The target is a phage related protein from Alphaproteobacteria.

Target sequence: MSSGISFEEHAARDARLVILKGLNEQTDGRLNEVLLTGLLETFGHNRSREWVRTQLLKLKELGAVTLVEAGSVFVASITRAGVDHVQRRSIIEGINRPSPEI

Starting nanobody, numbered sequentially along the chain: DVQLVESGGGLVQPGGSLRLSCAASGRISGTPIMGWFRQAPGKEREFIGAIFARTGFTYYAVSEKGRFTISRDNSKNTLYLQMNSLRPEDTAVYYCAALARLTRGGRPGFELYWGQGTLVTVSS

The predicted pose of the binder on its target:
Amino acid sequence: MSSGISFEEHAARDARLVILKGLNEQTDGRLNEVLLTGLLETFGHNRSREWVRTQLLKLKELGAVTLVEAGSVFVASITRAGVDHVQRRSIIEGINRPSPEI
Amino acid sequence: DVQLVESGGGLVQPGGSLRLSCAASGRISGTPIMGWFRQAPGKEREFIGAIFARTGFTYYAVSEKGRFTISRDNSKNTLYLQMNSLRPEDTAVYYCAALARLTRGGRPGFELYWGQGTLVTVSS
Repeated sequence: MSSGISFEEHAARDARLVILKGLNEQTDGRLNEVLLTGLLETFGHNRSREWVRTQLLKLKELGAVTLVEAGSVFVASITRAGVDHVQRRSIIEGINRPSPEI
Repeated sequence: DVQLVESGGGLVQPGGSLRLSCAASGRISGTPIMGWFRQAPGKEREFIGAIFARTGFTYYAVSEKGRFTISRDNSKNTLYLQMNSLRPEDTAVYYCAALARLTRGGRPGFELYWGQGTLVTVSS
């Protein structure tokens, strides 16, 4: 995993993976940004809600989620491409690779 | 409510291995995300990794470097942490945690439950 990408970009790619795994854990594949902020805090990403929103916009750009804005809050839904990334069937550049399952 | 009890801590020599267990009991709505944290003396608690219990996916903190493996036995409702190639720097109290989705007064949220911890000492 050695590369020229910054510490901040490594952290962002890791957070994007956590978001996808969190969404994929839900039976409807959905979480709003407030819940995602709380999830990320739990797993070591103590970041602002605005930072989390930036990660959601990037995930949408990468095709890994869709976003719906309900008032002032994004609701994220994982896409098939996002599920394929988490399941290691097809890897999306810009999101950390999931660990192999044993 | 949820109760989490860790076990398996103790004294181990550098290079050794240890397997921690976390028994979960009580009523958990749904299948929670479960994980391991540790806190070394004088340091902040740090996340090690988690398992997403419904899908079975694991996630590890980048600093982990592949020496630790998280697994779960659904039939026993038990979470495990296998620790290999232990170093003195791994000396810490290890905590099991569960993140459960709950609804309070009609609002969905996450509730985080903690065990009391188990001490691991890595020393010659």

All structures and binding changes here were predicted by computer, and none was measured experimentally.

## Round 1: positions 52, 54 and 99

With the starting nanobody as the baseline, F52->T, R54->Y and L99->F sent computed binding sharply down. In CDR2, F52 had covered target K21, G22 and E25, while R54 hydrogen-bonded to the backbone of target N24, E25 and Q26. L99 in CDR3 had touched target T42. The variant could not be placed reliably, and no single mutation can be blamed.

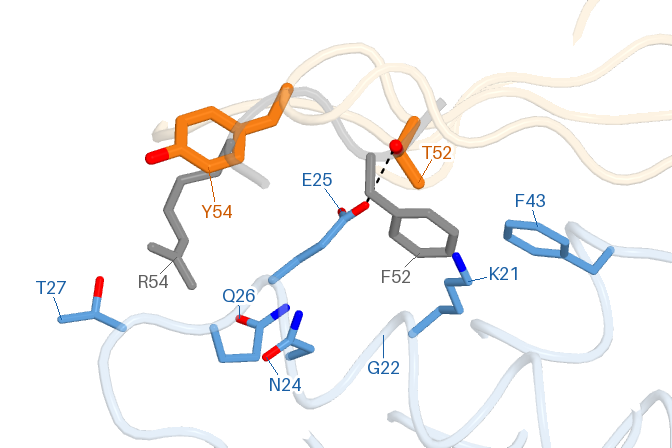
R54->Y and F52->T near target K21 and E25, with old side chains gray, new ones orange and target residues blue. These views use one predicted model apiece and draw its polar contacts as dashes; the text follows the consensus of the predictions, so the two can differ.

## Round 2: position 52

F52->Y alone was predicted to be very damaging, leaving no dependable pose. Tyrosine adds only a hydroxyl, so the site against target K21, G22 and E25 may lack room or a hydrogen-bond partner for it.

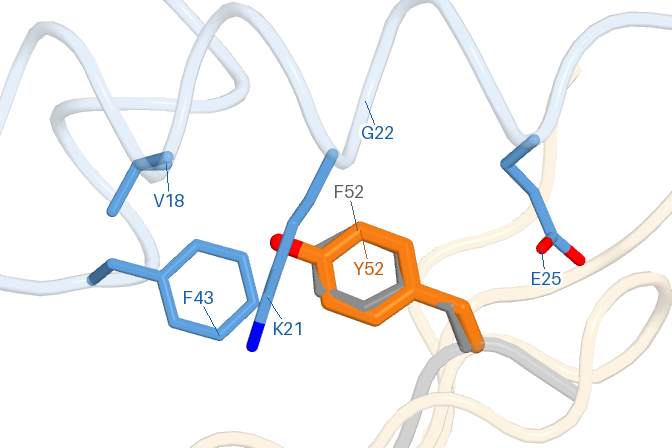
F52->Y beside target K21, G22 and E25.

## Round 3: positions 33, 58 and 104

I33->A, T58->I and R104->S were predicted to be harmless, but were not kept. In CDR1, alanine still reached target F43. CDR2 position 58 lost its backbone hydrogen bond to target K21, and CDR3 position 104 had no lasting contact either way. None of the three original side chains seems essential.

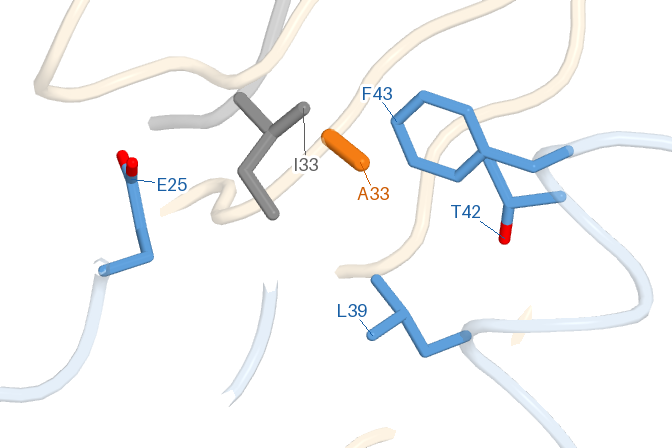
I33->A near target L39 and F43.

## Round 4: positions 54, 59 and 109

R54->T, Y59->I and G109->F gave a poorer predicted binder, with an uncertain pose. Y59 in CDR2 had hydrogen-bonded to target D14 and leaned on V18, whereas G109 in CDR3 only grazed target L35. Isoleucine lacks the hydroxyl and threonine lacks arginine's reach, so either CDR2 mutation could have contributed.

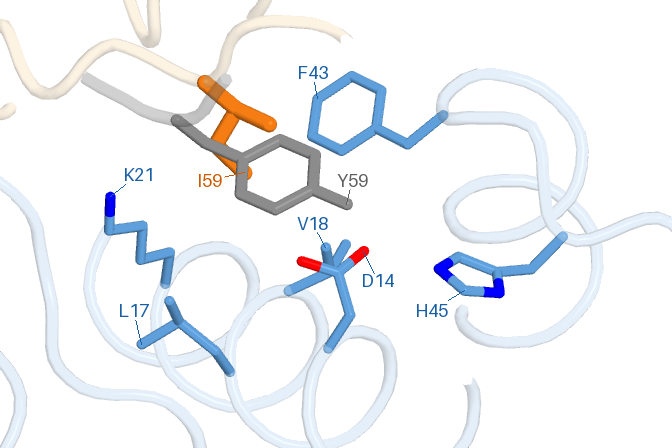
Y59->I beside target D14 and V18.

## Round 5: position 54

Computed binding fell steeply with R54->W, and no reliable complex emerged. Arginine's flexible chain and multiple hydrogen-bond donors probably suit the target backbone at N24 to Q26, where a helix ends, better than a rigid indole does.

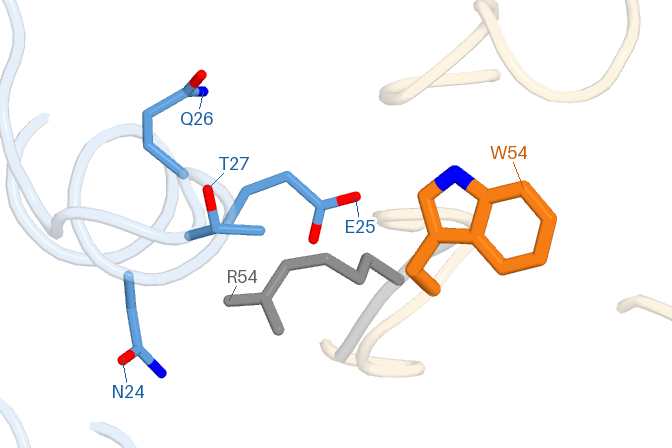
R54->W, laid onto the baseline pose, near target N24 to T27.

## Round 6: position 59

Y59->G was predicted to be very harmful, and the binder's placement became uncertain. Glycine removes both the ring that lay against target D14 and V18 and the hydroxyl that bonded to D14. It may also loosen the binder's backbone.

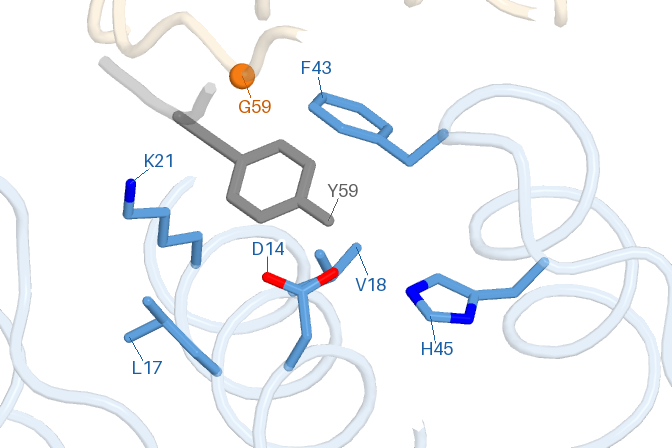
Y59->G near target D14, V18 and H45.

## Round 7: position 108

P108->L was predicted to be tolerated, and the baseline stayed as it was. Both residues at this CDR3 position merely brushed target L35, suggesting a peripheral site. Binder F110 picked up target L31 without evident benefit.

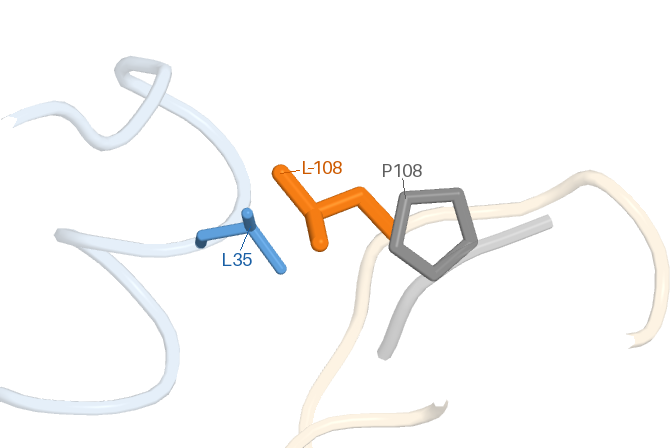
P108->L beside target L35.

## Round 8: positions 57, 110 and 112

With F57->D, F110->Y and L112->V, the modelled interface improved greatly, and this became the baseline. F57 in CDR2 had rested on target K21, V86 and Q87; aspartate instead formed a salt bridge with K21, pairing opposite charges. In CDR3, Y110 kept target L35 and added L39, while the shorter V112 nearly lost target T42. The salt bridge is a plausible cause, though this round alone cannot separate the mutations.

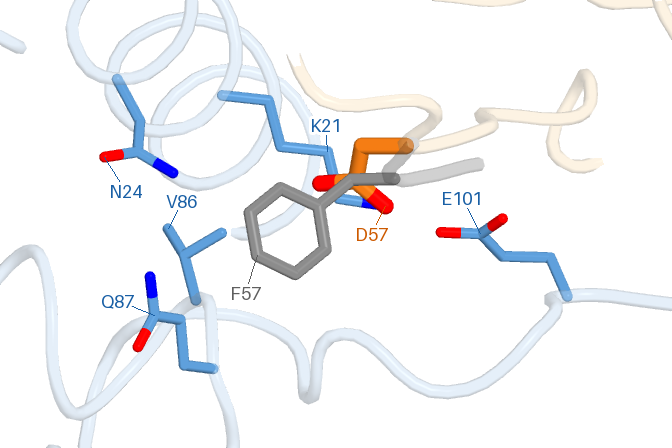
F57->D near target K21, V86 and Q87.

## Round 9: positions 52, 57 and 101

F52->R, D57->E and R101->W made a much poorer predicted binder, with no trustworthy pose. Arginine replaced the ring lying on target K21, E25 and F43, and glutamate lengthened the acid paired with K21. Tryptophan replaced the CDR3 arginine bonded to target Q26. Given round 2, position 52 is a reasonable suspect.

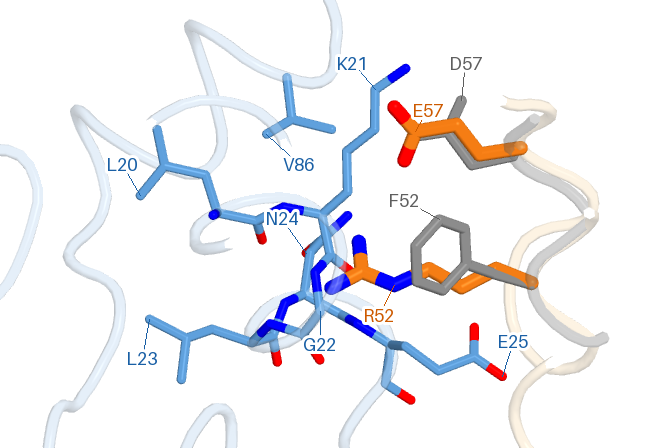
F52->R and D57->E, laid onto the baseline pose, near target K21 and E25.

## Round 10: position 57

The reversion D57->F drove computed binding far down. The ring settled on target V86 and E101, giving up the salt bridge to K21, and a new hydrogen bond from binder T58 to target E101 did not compensate. This isolates the value of aspartate, probably as a partner for the lysine.

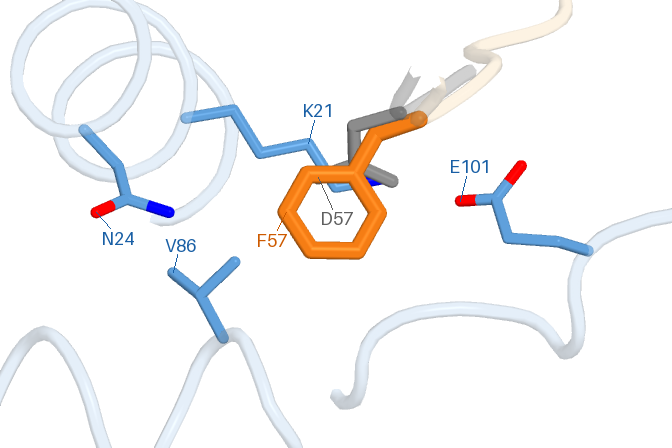
D57->F near target K21, V86 and E101.

## Round 11: positions 28, 55 and 101

Together, I28->T, T55->G and R101->L were predicted to be highly damaging, and the pose was unresolved. I28 in CDR1 had made no stable contact. T55 in CDR2 had held target E25 through both backbone and side chain, and R101 had bonded to target Q26. Losing either polar side chain might explain the drop.

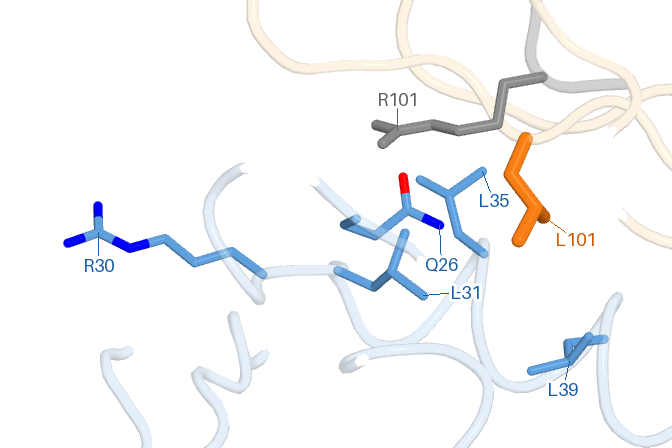
R101->L near target Q26 and L35.

## Round 12: positions 57, 58 and 110

The modelled interface deteriorated with D57->L, T58->I and Y110->F. I58 retained the backbone bond to target K21, and F110 still covered target L35 and L39. L57 traded the salt bridge for contact with target V86, making it the likeliest cause.

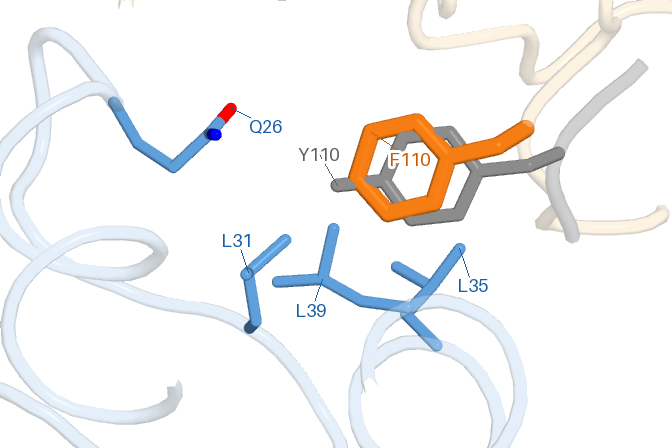
Y110->F beside target L35 and L39.

## Round 13: positions 53, 54 and 109

A53->R, R54->L and G109->W lowered computed binding greatly. Both CDR2 positions kept their backbone bonds to target E25, and even tryptophan at 109 hardly reached target L35. What disappeared were R54's side-chain bonds to the backbone of target N24 and E25, an explanation consistent with round 5.

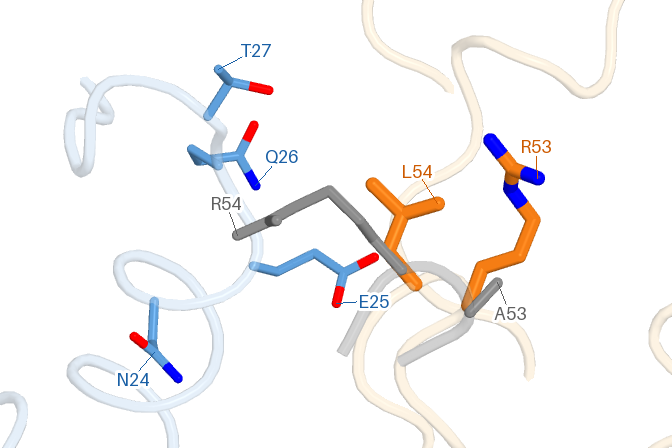
R54->L and A53->R near target N24 to T27.

## Round 14: position 57

D57->W produced a far poorer predicted binder. Tryptophan still touched target K21 but could not pair with its charge. Binder T58 also lost its bond to that lysine, and binder V62 left target D14, suggesting that the bulk disturbed neighbouring contacts.

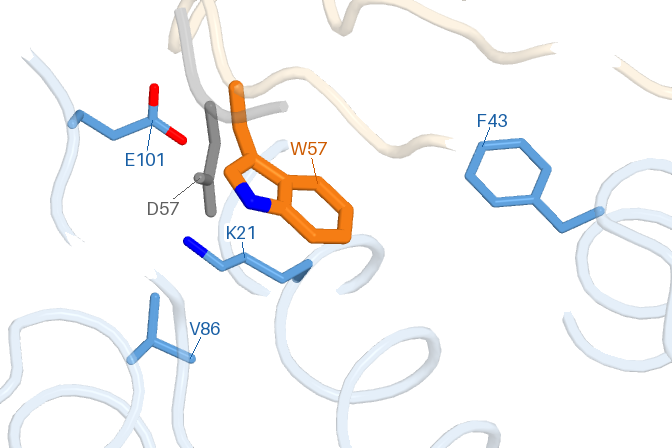
D57->W near target K21 and V86.

## Round 15: position 32

P32->F was predicted to be helpful and joined the baseline. Proline at this CDR1 position had no persistent contact, whereas phenylalanine reached target E25. Binder I33, F37 and F47 gained target L39, F43 and G44 respectively, while binder F52 lost target F43 and binder L99 lost target T42. The ring probably filled unused space, although removing proline may also have relaxed the loop.

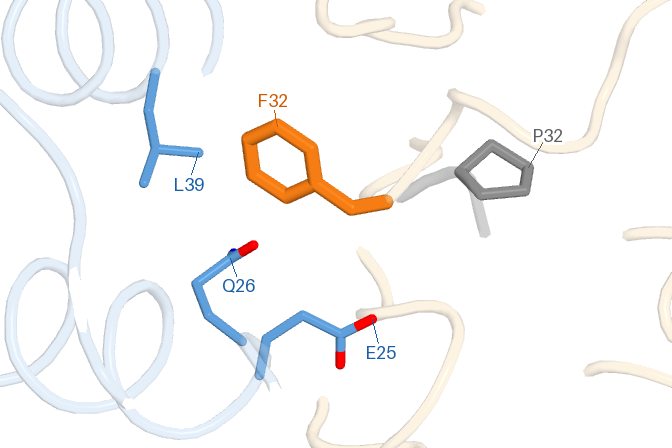
P32->F near target E25, Q26 and L39.

## Round 16: positions 57, 101 and 110

Computed binding went down sharply with D57->F, R101->L and Y110->F. Position 57 left target K21 for V86 and Q87. L101 kept target L35 without the bond to Q26, and F110 shifted from target L35 toward L39. Binder F32 also lost target E25. Round 10 points to D57->F as the main liability.

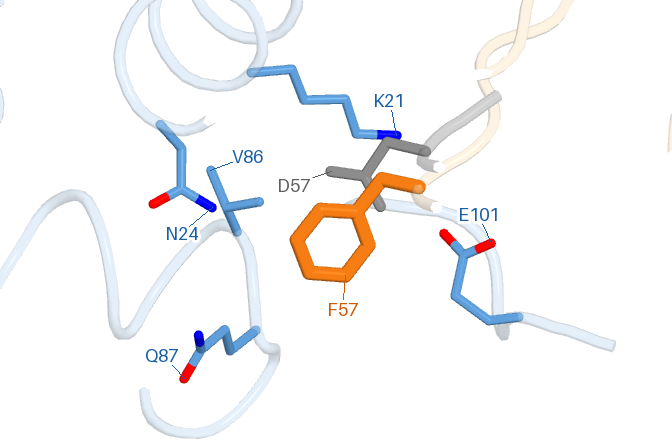
D57->F near target K21, V86 and Q87.

## Round 17: positions 33, 101 and 110

I33->A, R101->L and Y110->F were predicted to be advantageous and were carried forward. A33 only skimmed target F43, L101 lay on target L35, and F110 covered target L35 and L39. Binder F32 spread onto target G22, Q26 and L39, although framework residues F37 and F47 lost contacts. Shrinking residue 33 may have let the neighbouring ring settle, but no variant isolates this. The two mutations shared with round 16 were evidently acceptable alongside A33 and D57.

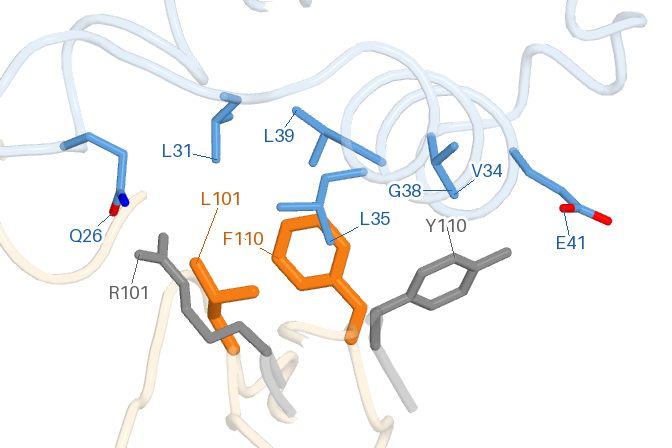
Y110->F and R101->L near target Q26, L35 and L39.

## The resulting design

The round 17 variant was the best overall and a far better predicted binder than the start. It carried P32->F, I33->A, F57->D, R101->L and L112->V, and its interface was modelled with confidence.

Final sequence: DVQLVESGGGLVQPGGSLRLSCAASGRISGTFAMGWFRQAPGKEREFIGAIFARTGDTYYAVSEKGRFTISRDNSKNTLYLQMNSLRPEDTAVYYCAALALLTRGGRPGFEVYWGQGTLVTVSS

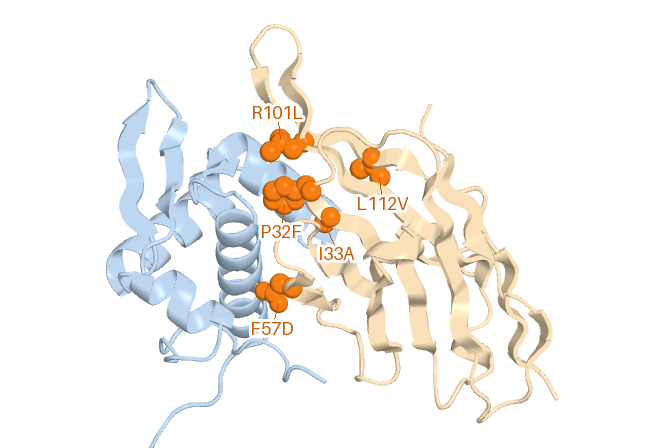
The final complex, with the target pale blue, the binder pale orange and side chains that differ from the start as orange spheres.

## What the predictions favor

The predictions favor a CDR2 closely matched to the target's D14 to E25 stretch. Single mutations support phenylalanine at 52 against target K21, G22 and E25; arginine at 54 for the target backbone at N24 and E25; aspartate at 57 for target K21; and tyrosine at 59 on target D14 and V18. Binder T55, which bonds to target E25, is probably worth keeping too, though it was never changed alone.

Around that core, they favor phenylalanine at binder position 32. With less certainty, they favor a small residue at 33 and hydrophobic side chains at 101 and 110 facing the target's L35 and L39 patch. Binder positions 58, 104 and 108 appeared more forgiving. The changes to avoid are hydrophobic residues at 57, replacing the arginine at 54, stripping the ring from 59, and adding even a hydroxyl at 52.